Student: The target is a BON domain-containing protein from Chitinophagaceae, possibly just one domain of it.

Target sequence: MSSSDFDKHSEELQEKVRLSREAFEIATQLGMKLRTRFQIADLNVAATIQQELVITGRIKSETEREEIMQFLYTEMPGWHINLNLSSVQE

Starting minibinder: NSFFNRQFENFLAQPVELVLEVLGEGGITEEYAESIIKEAAEEVGAKISPEEKDKQTEKAIQAVKEAAQ

Backbone model:
């Protein structure tokens, strides 16, 4: 295949990979903020280059879930948030 | 600790997905795909232990090799 075609794929791929590094930084910083403000066991925060957040973990009650969701809406405007938390207290 | 380990693992899943997509279209070589993964891991790896970086990087490289077969 021509080097021109390879260069186009390489440039597009490298930009997306760069964006994925930025998403990682965002997810990590957000996760640290969540750990500071809430008691979430087994917290996992992932962010995509399409501005999607997936957050999983275990919380004490559904009241905390509502507080966390409100915090996320305030902290991450414009992101699509998938908050997948389970409650320890039932 | 376990939070940062999970964050690094989460990080590499996205570059792996991206390279595998282009590799499957025939737009890059396996060697180049692997080099992209290694570079991404090195740029972020300063934030975690070298041992965890190497471990997760090798897992990601193996996934690329298996997908290329």
């Amino acid at each position: 295949m021509s080097s021109s075609d390879f260069d186009k794929h390489s440039e597009e791929l490298q930009e997306k990979v760069r964006l994925s590094r930025e998403a990682f930084e965002i997810a990590t910083q957000l996760g640290m903020k969540l750990r500071t403000r809430f008691q979430i066991a087994d917290l996992n925060v992932a962010a995509t280059i399409q501005q999607e957040l997936v957050i999983t973990g275990r919380i004490k009650s559904e009241t905390e879930r509502e507080e966390i969701m409100q915090f996320l809406y305030t902290e991450m405007p414009g992101w699509h948030i998938n908050l997948n938390l389970s409650s320890v207290q039932e | 600790n376990s939070f940062f380990n999970r964050q690094f693992e989460n990080f590499l899943a996205q570059p792996v997905e991206l390279v595998l997509e282009v590799l499957g279209e025939g737009g890059i070589t396996e060697e180049y795909a692997e080099s992209i993964i290694k570079e991404a891991a090195e740029e972020v790896g300063a934030k975690i232990s070298p041992e965890e970086k190497d471990k997760q990087t090798e897992k990601a490289i193996q996934a690329v090799k298996e997908a290329a077969q």

Tutor: Every structure and outcome here is a computed prediction, with no laboratory measurement behind it.

Student: What do the binder mutations Leu18Tyr and Ala40Asp do?

Tutor: Predicted binding is weaker. Leu18 lies against the target's Lys16 and Val17, while tyrosine keeps only Lys16. Asp40 gains Val17 and a salt bridge to target Arg21, but the binder's Gln14 loses a backbone hydrogen bond to target Ile49. The new ion pair apparently cannot offset the losses.

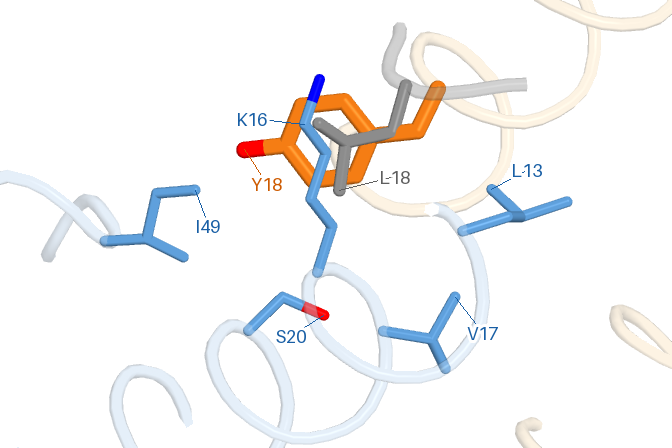
Leu18Tyr near target Lys16 and Val17, with the old side chain gray, the new one orange and target residues blue. Throughout, dashed lines are the polar contacts of just the one model drawn; the text counts only contacts that most of the models share.

Student: And Val19Tyr with Glu43Arg?

Tutor: Predicted affinity falls sharply, and the binder has no reliable placement. Val19 had rested on target Leu13, and Glu43 had formed a salt bridge with target Arg21. Extra bulk and charge repulsion are both plausible causes.

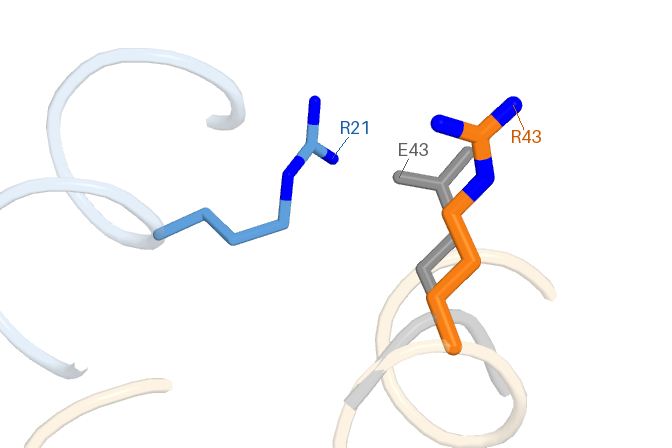
Glu43Arg beside target Arg21.

Student: What about Phe3Ile and Arg6Tyr, early in the first helix?

Tutor: The calculation disfavors them and leaves the docking uncertain. Phe3 had covered the target's Thr28, Gly31 and Arg35, while Arg6 met its Asp42 and hydrogen-bonded to its Leu43 backbone. Glycine leaves room for a flat ring, which isoleucine may replace poorly.

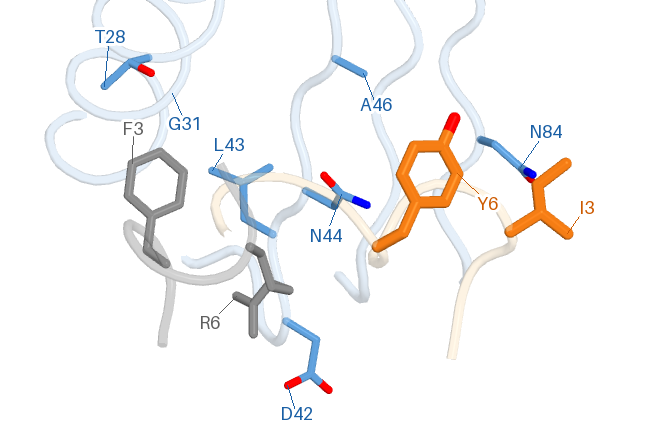
Phe3Ile and Arg6Tyr laid onto the earlier pose, near target Thr28, Gly31, Asp42 and Leu43.

Student: How do Leu18Met, Val22Gly and Glu43Ala fare?

Tutor: They are predicted to weaken binding. Methionine adds contact with target Ile49, but glycine gives up target His9, and alanine touches target Arg21 without a salt bridge. The binder's Gln7 and Asn10 also each lose a hydrogen bond, so blame is hard to assign.

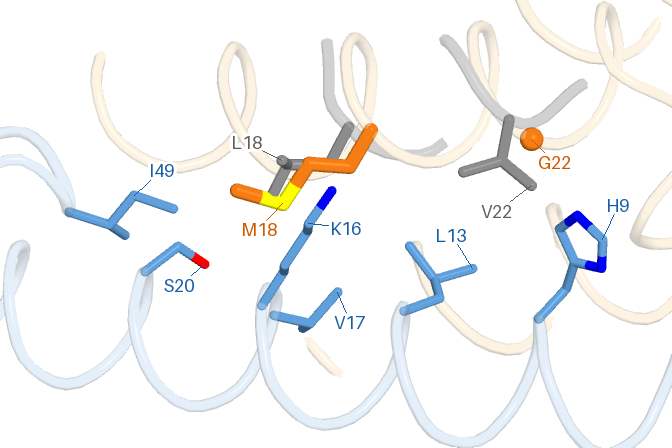
Leu18Met and Val22Gly near target His9, Lys16, Val17 and Ile49.

Student: Suppose we combine Phe3Asp, Arg6His and Val44Asp.

Tutor: Predicted binding is much weaker, with no trustworthy arrangement. Besides altering the first helix, this replaces a valine that sat against target Arg21 and Phe24. Putting charges at two nonpolar contacts probably costs too much lost hydration.

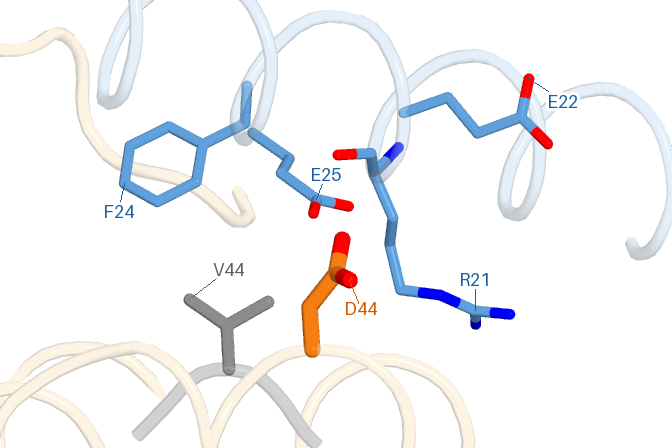
Val44Asp among target Arg21, Glu22, Phe24 and Glu25.

Student: What happens with Asn10Lys, Phe11Met and Gln14Asn?

Tutor: Predicted affinity drops steeply, and no convincing complex emerges. In the lead, Asn10 and Gln14 hydrogen-bond to the target's backbone at Val45, Ala47 and Ile49, while Phe11 lies across its Ser20, Arg21 and Phe24. Backbone bonds demand precise reach, so even shortening glutamine could matter, though no mutation is isolated.

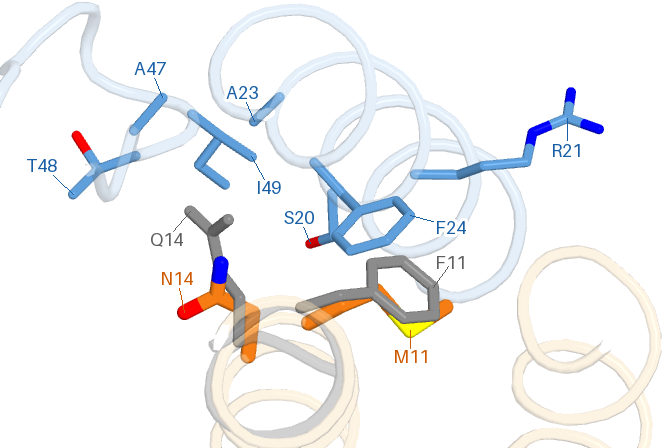
Gln14Asn and Phe11Met near target Ser20, Phe24, Ala47 and Ile49.

Student: And Arg6Phe, Asn10Leu and Gly27Phe?

Tutor: The calculation strongly disfavors these, again without a dependable placement. Gly27, in the loop, had only grazed the target. The other two remove polar side chains facing target Leu43 through Val45, and leucine cannot reproduce asparagine's hydrogen bonds, which may explain the loss.

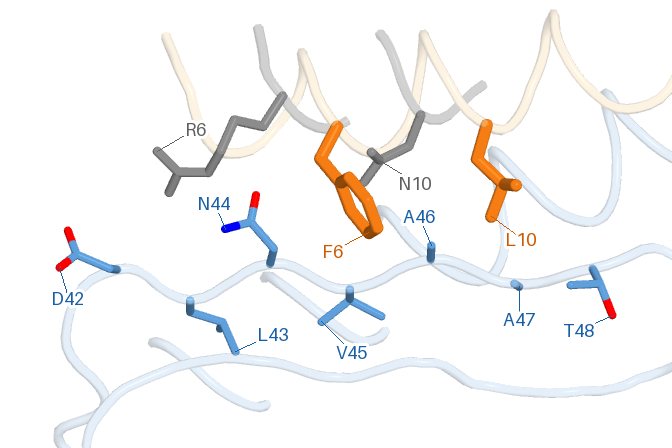
Asn10Leu and Arg6Phe along target Asp42 through Thr48.

Student: What comes of Pro15Ile and Lys47Ile?

Tutor: Predicted affinity rises greatly, making this the current lead. Position 15 moves from target Ser20 to Val17, and position 47 trades a salt bridge with target Glu25 for contact with Phe24. Both isoleucines meet hydrophobic partners, and removing proline may steady the first helix. Either could drive the gain, which comes even though Asn10 loses its backbone bond.

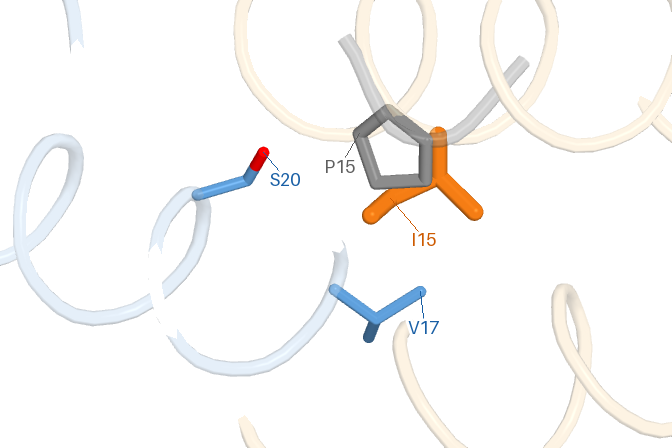
Pro15Ile beside target Val17 and Ser20.

Student: From that lead, what do Gly27Asp and Tyr32Leu give?

Tutor: Weaker predicted binding. Asp27 reaches target His9, but Leu32 only brushes target Ser10. Tyrosine had pressed against the target's Phe6 and Ser10 and hydrogen-bonded to its Ser10 and Gln14, so the ring and hydroxyl are probably missed.

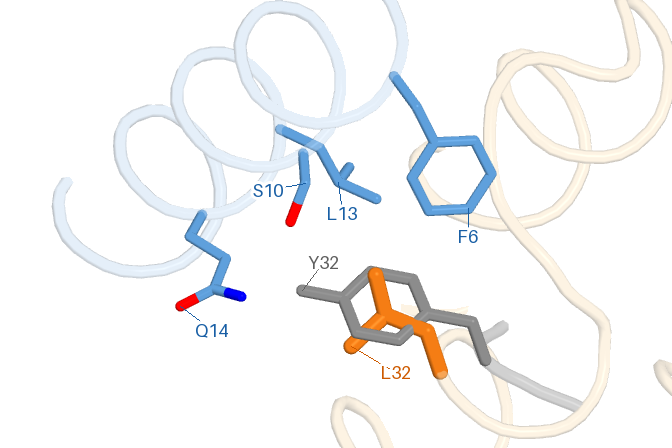
Tyr32Leu near target Phe6, Ser10, Leu13 and Gln14.

Student: How about Ile36Thr and Glu43Asp, in the second helix?

Tutor: Predicted affinity is about the same, so the lead stays. Ile36 was making little contact, and threonine adds a hydrogen bond to target Gln14, while Tyr32 loses its bond to target Ser10. Aspartate preserves the salt bridge with target Arg21, suggesting either acid can serve.

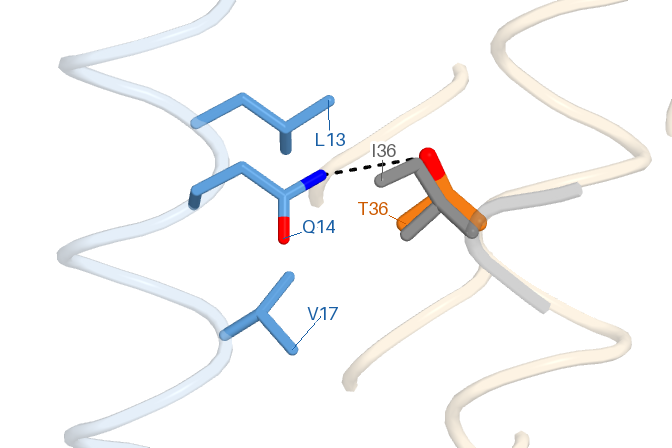
Ile36Thr beside target Leu13, Gln14 and Val17.

Student: And Arg6Lys with Val22Gln?

Tutor: Predicted binding hardly changes, and neither is kept. Lysine settles against target Asn44, which arginine only skims in this lead. Glutamine retains target His9 and adds Leu13, but these extra contacts bring no evident benefit.

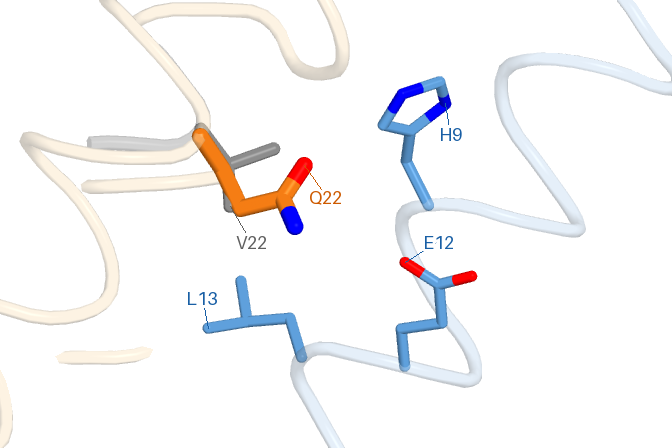
Val22Gln near target His9, Glu12 and Leu13.

Student: What if Arg6Lys comes with Gln7Leu and Ile36Val?

Tutor: This step is predicted to strengthen binding greatly, and all three enter the current lead. Leu7 exchanges glutamine's hydrogen bonds to target Thr28 and Val45 for nonpolar contact with Ala27 and Thr28. Val36 nestles against target Leu13, Lys6 again meets Asn44, and the binder's Asn10 regains its bond to the Val45 backbone. Since lysine brought no gain alongside Val22Gln, the other two seem likelier contributors.

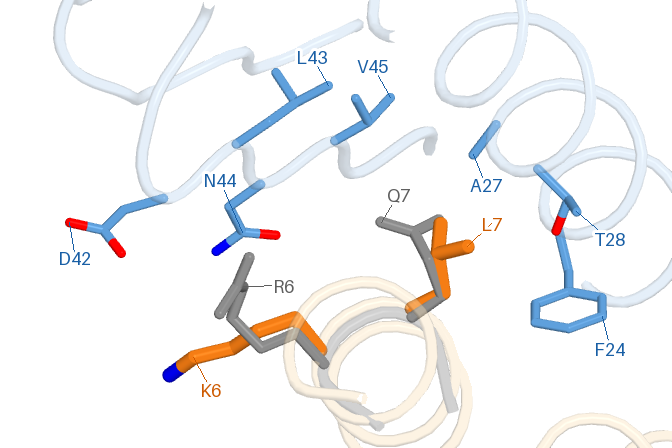
Gln7Leu and Arg6Lys near target Ala27, Thr28, Asn44 and Val45.

Student: What follows from Phe4Ile, Glu21Lys and Glu25Gly?

Tutor: A large fall in predicted affinity. All three positions had only marginal contact, and now 21 and 25 have nothing lasting, so direct contacts explain little. The binder's Asn10 and Gln14 lose hydrogen bonds to target Val45 and Ser20, perhaps because glycine or the charge reversal unsettles the first helix.

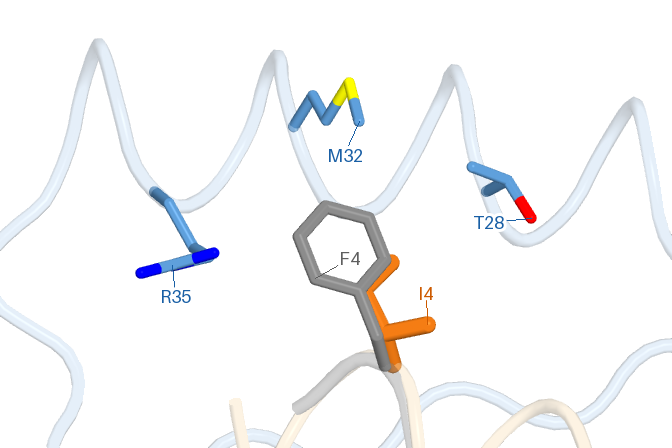
Phe4Ile near target Thr28, Met32 and Arg35.

Student: And Leu7Val with Glu21Gln?

Tutor: The calculation shows no real preference, so the lead holds. Valine contacts target Phe24 in place of Ala27 and Thr28, and the binder's Phe4 picks up Thr28. Position 21 loses only a faint touch on target Lys16. A smaller hydrophobic residue seems acceptable at 7.

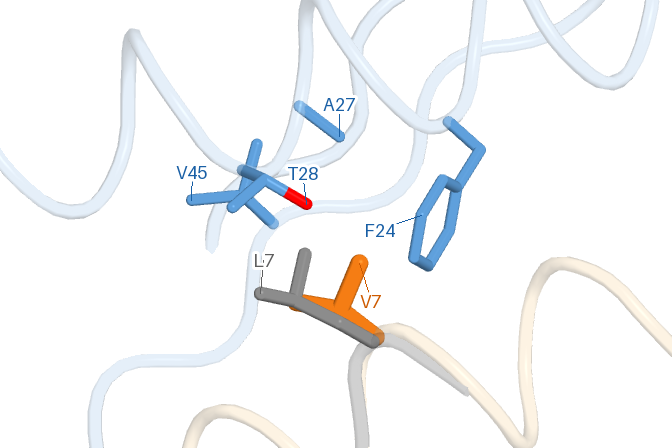
Leu7Val among target Phe24, Ala27, Thr28 and Val45.

Student: What do Glu21Asn and Gly27Phe do?

Tutor: Predicted binding stays level, and the lead is unchanged. Asn21 makes no lasting contact. Phe27 gains target His9, while Val22 loses the target's His9 and Leu13, possibly an even trade. This also suggests Gly27Phe was not the main trouble when it accompanied Arg6Phe and Asn10Leu.

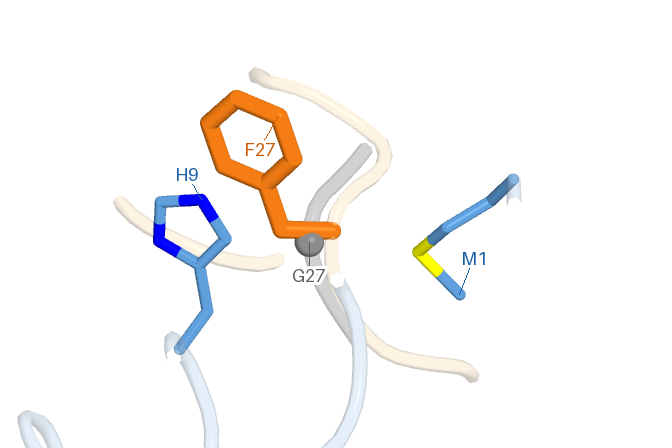
Gly27Phe near target Met1 and His9.

Student: How about Val22His and Ile28Thr?

Tutor: Predicted affinity falls a long way, and the binder shifts position. Val22 had contacted target His9 and Leu13, and Ile28 target Phe6. Neither replacement holds a contact, and Tyr32 slips off the target's Phe6 and Ser10. Polarity alone is an incomplete explanation, since glutamine was tolerated at 22. Histidine's shape or the lost isoleucine may undo this cluster.

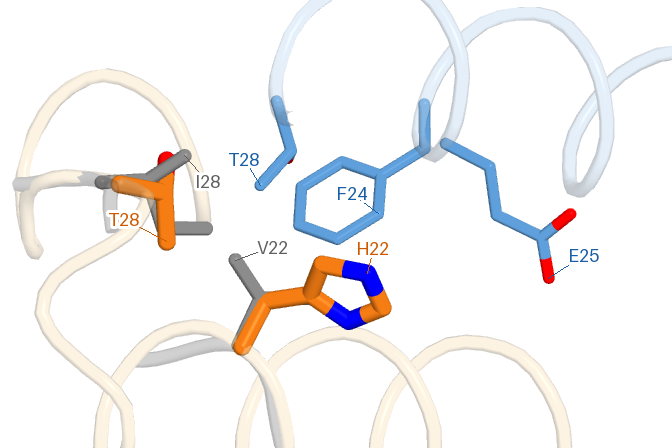
Val22His and Ile28Thr, with the old binder laid onto the new pose and target Phe24, Glu25 and Thr28 drawn.

Student: Which design is best overall?

Tutor: The one carrying Arg6Lys, Gln7Leu, Pro15Ile, Ile36Val and Lys47Ile. Its interface is confidently modelled, and its predicted binding is far stronger than at the start.

Final sequence: NSFFNKLFENFLAQIVELVLEVLGEGGITEEYAESVIKEAAEEVGAIISPEEKDKQTEKAIQAVKEAAQ

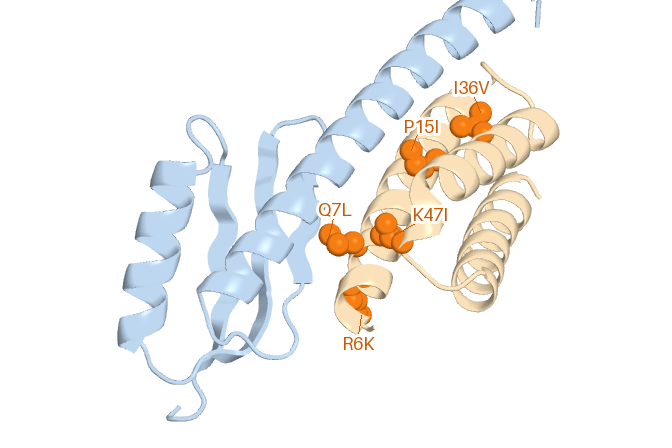
The final complex, with the target pale blue, the binder pale orange and side chains that differ from the start as orange spheres.

Student: So what does this target want from a binder?

Tutor: The predictions favor hydrophobic coverage of its helical face: Phe3 over target Gly31, leucine or valine at 7, Phe11, Val44 and Ile47 around target Phe24, Ile15 on Val17, Val19 and Val36 on Leu13, and Ile28 on Phe6. They also favor well-placed polar groups: Asn10 and Gln14 along the target's Asn44 to Ile49 stretch, Tyr32's hydroxyl by its Ser10 and Gln14, and an acid at 43 facing its Arg21.

They disfavor designs that put charges at 3 and 44, tyrosine at 18 or 19, arginine at 43 or glycine in the first helix, or that replace Asn10, Ile28 or Tyr32. Because the mutations come in groups, these preferences are inferences about any single position.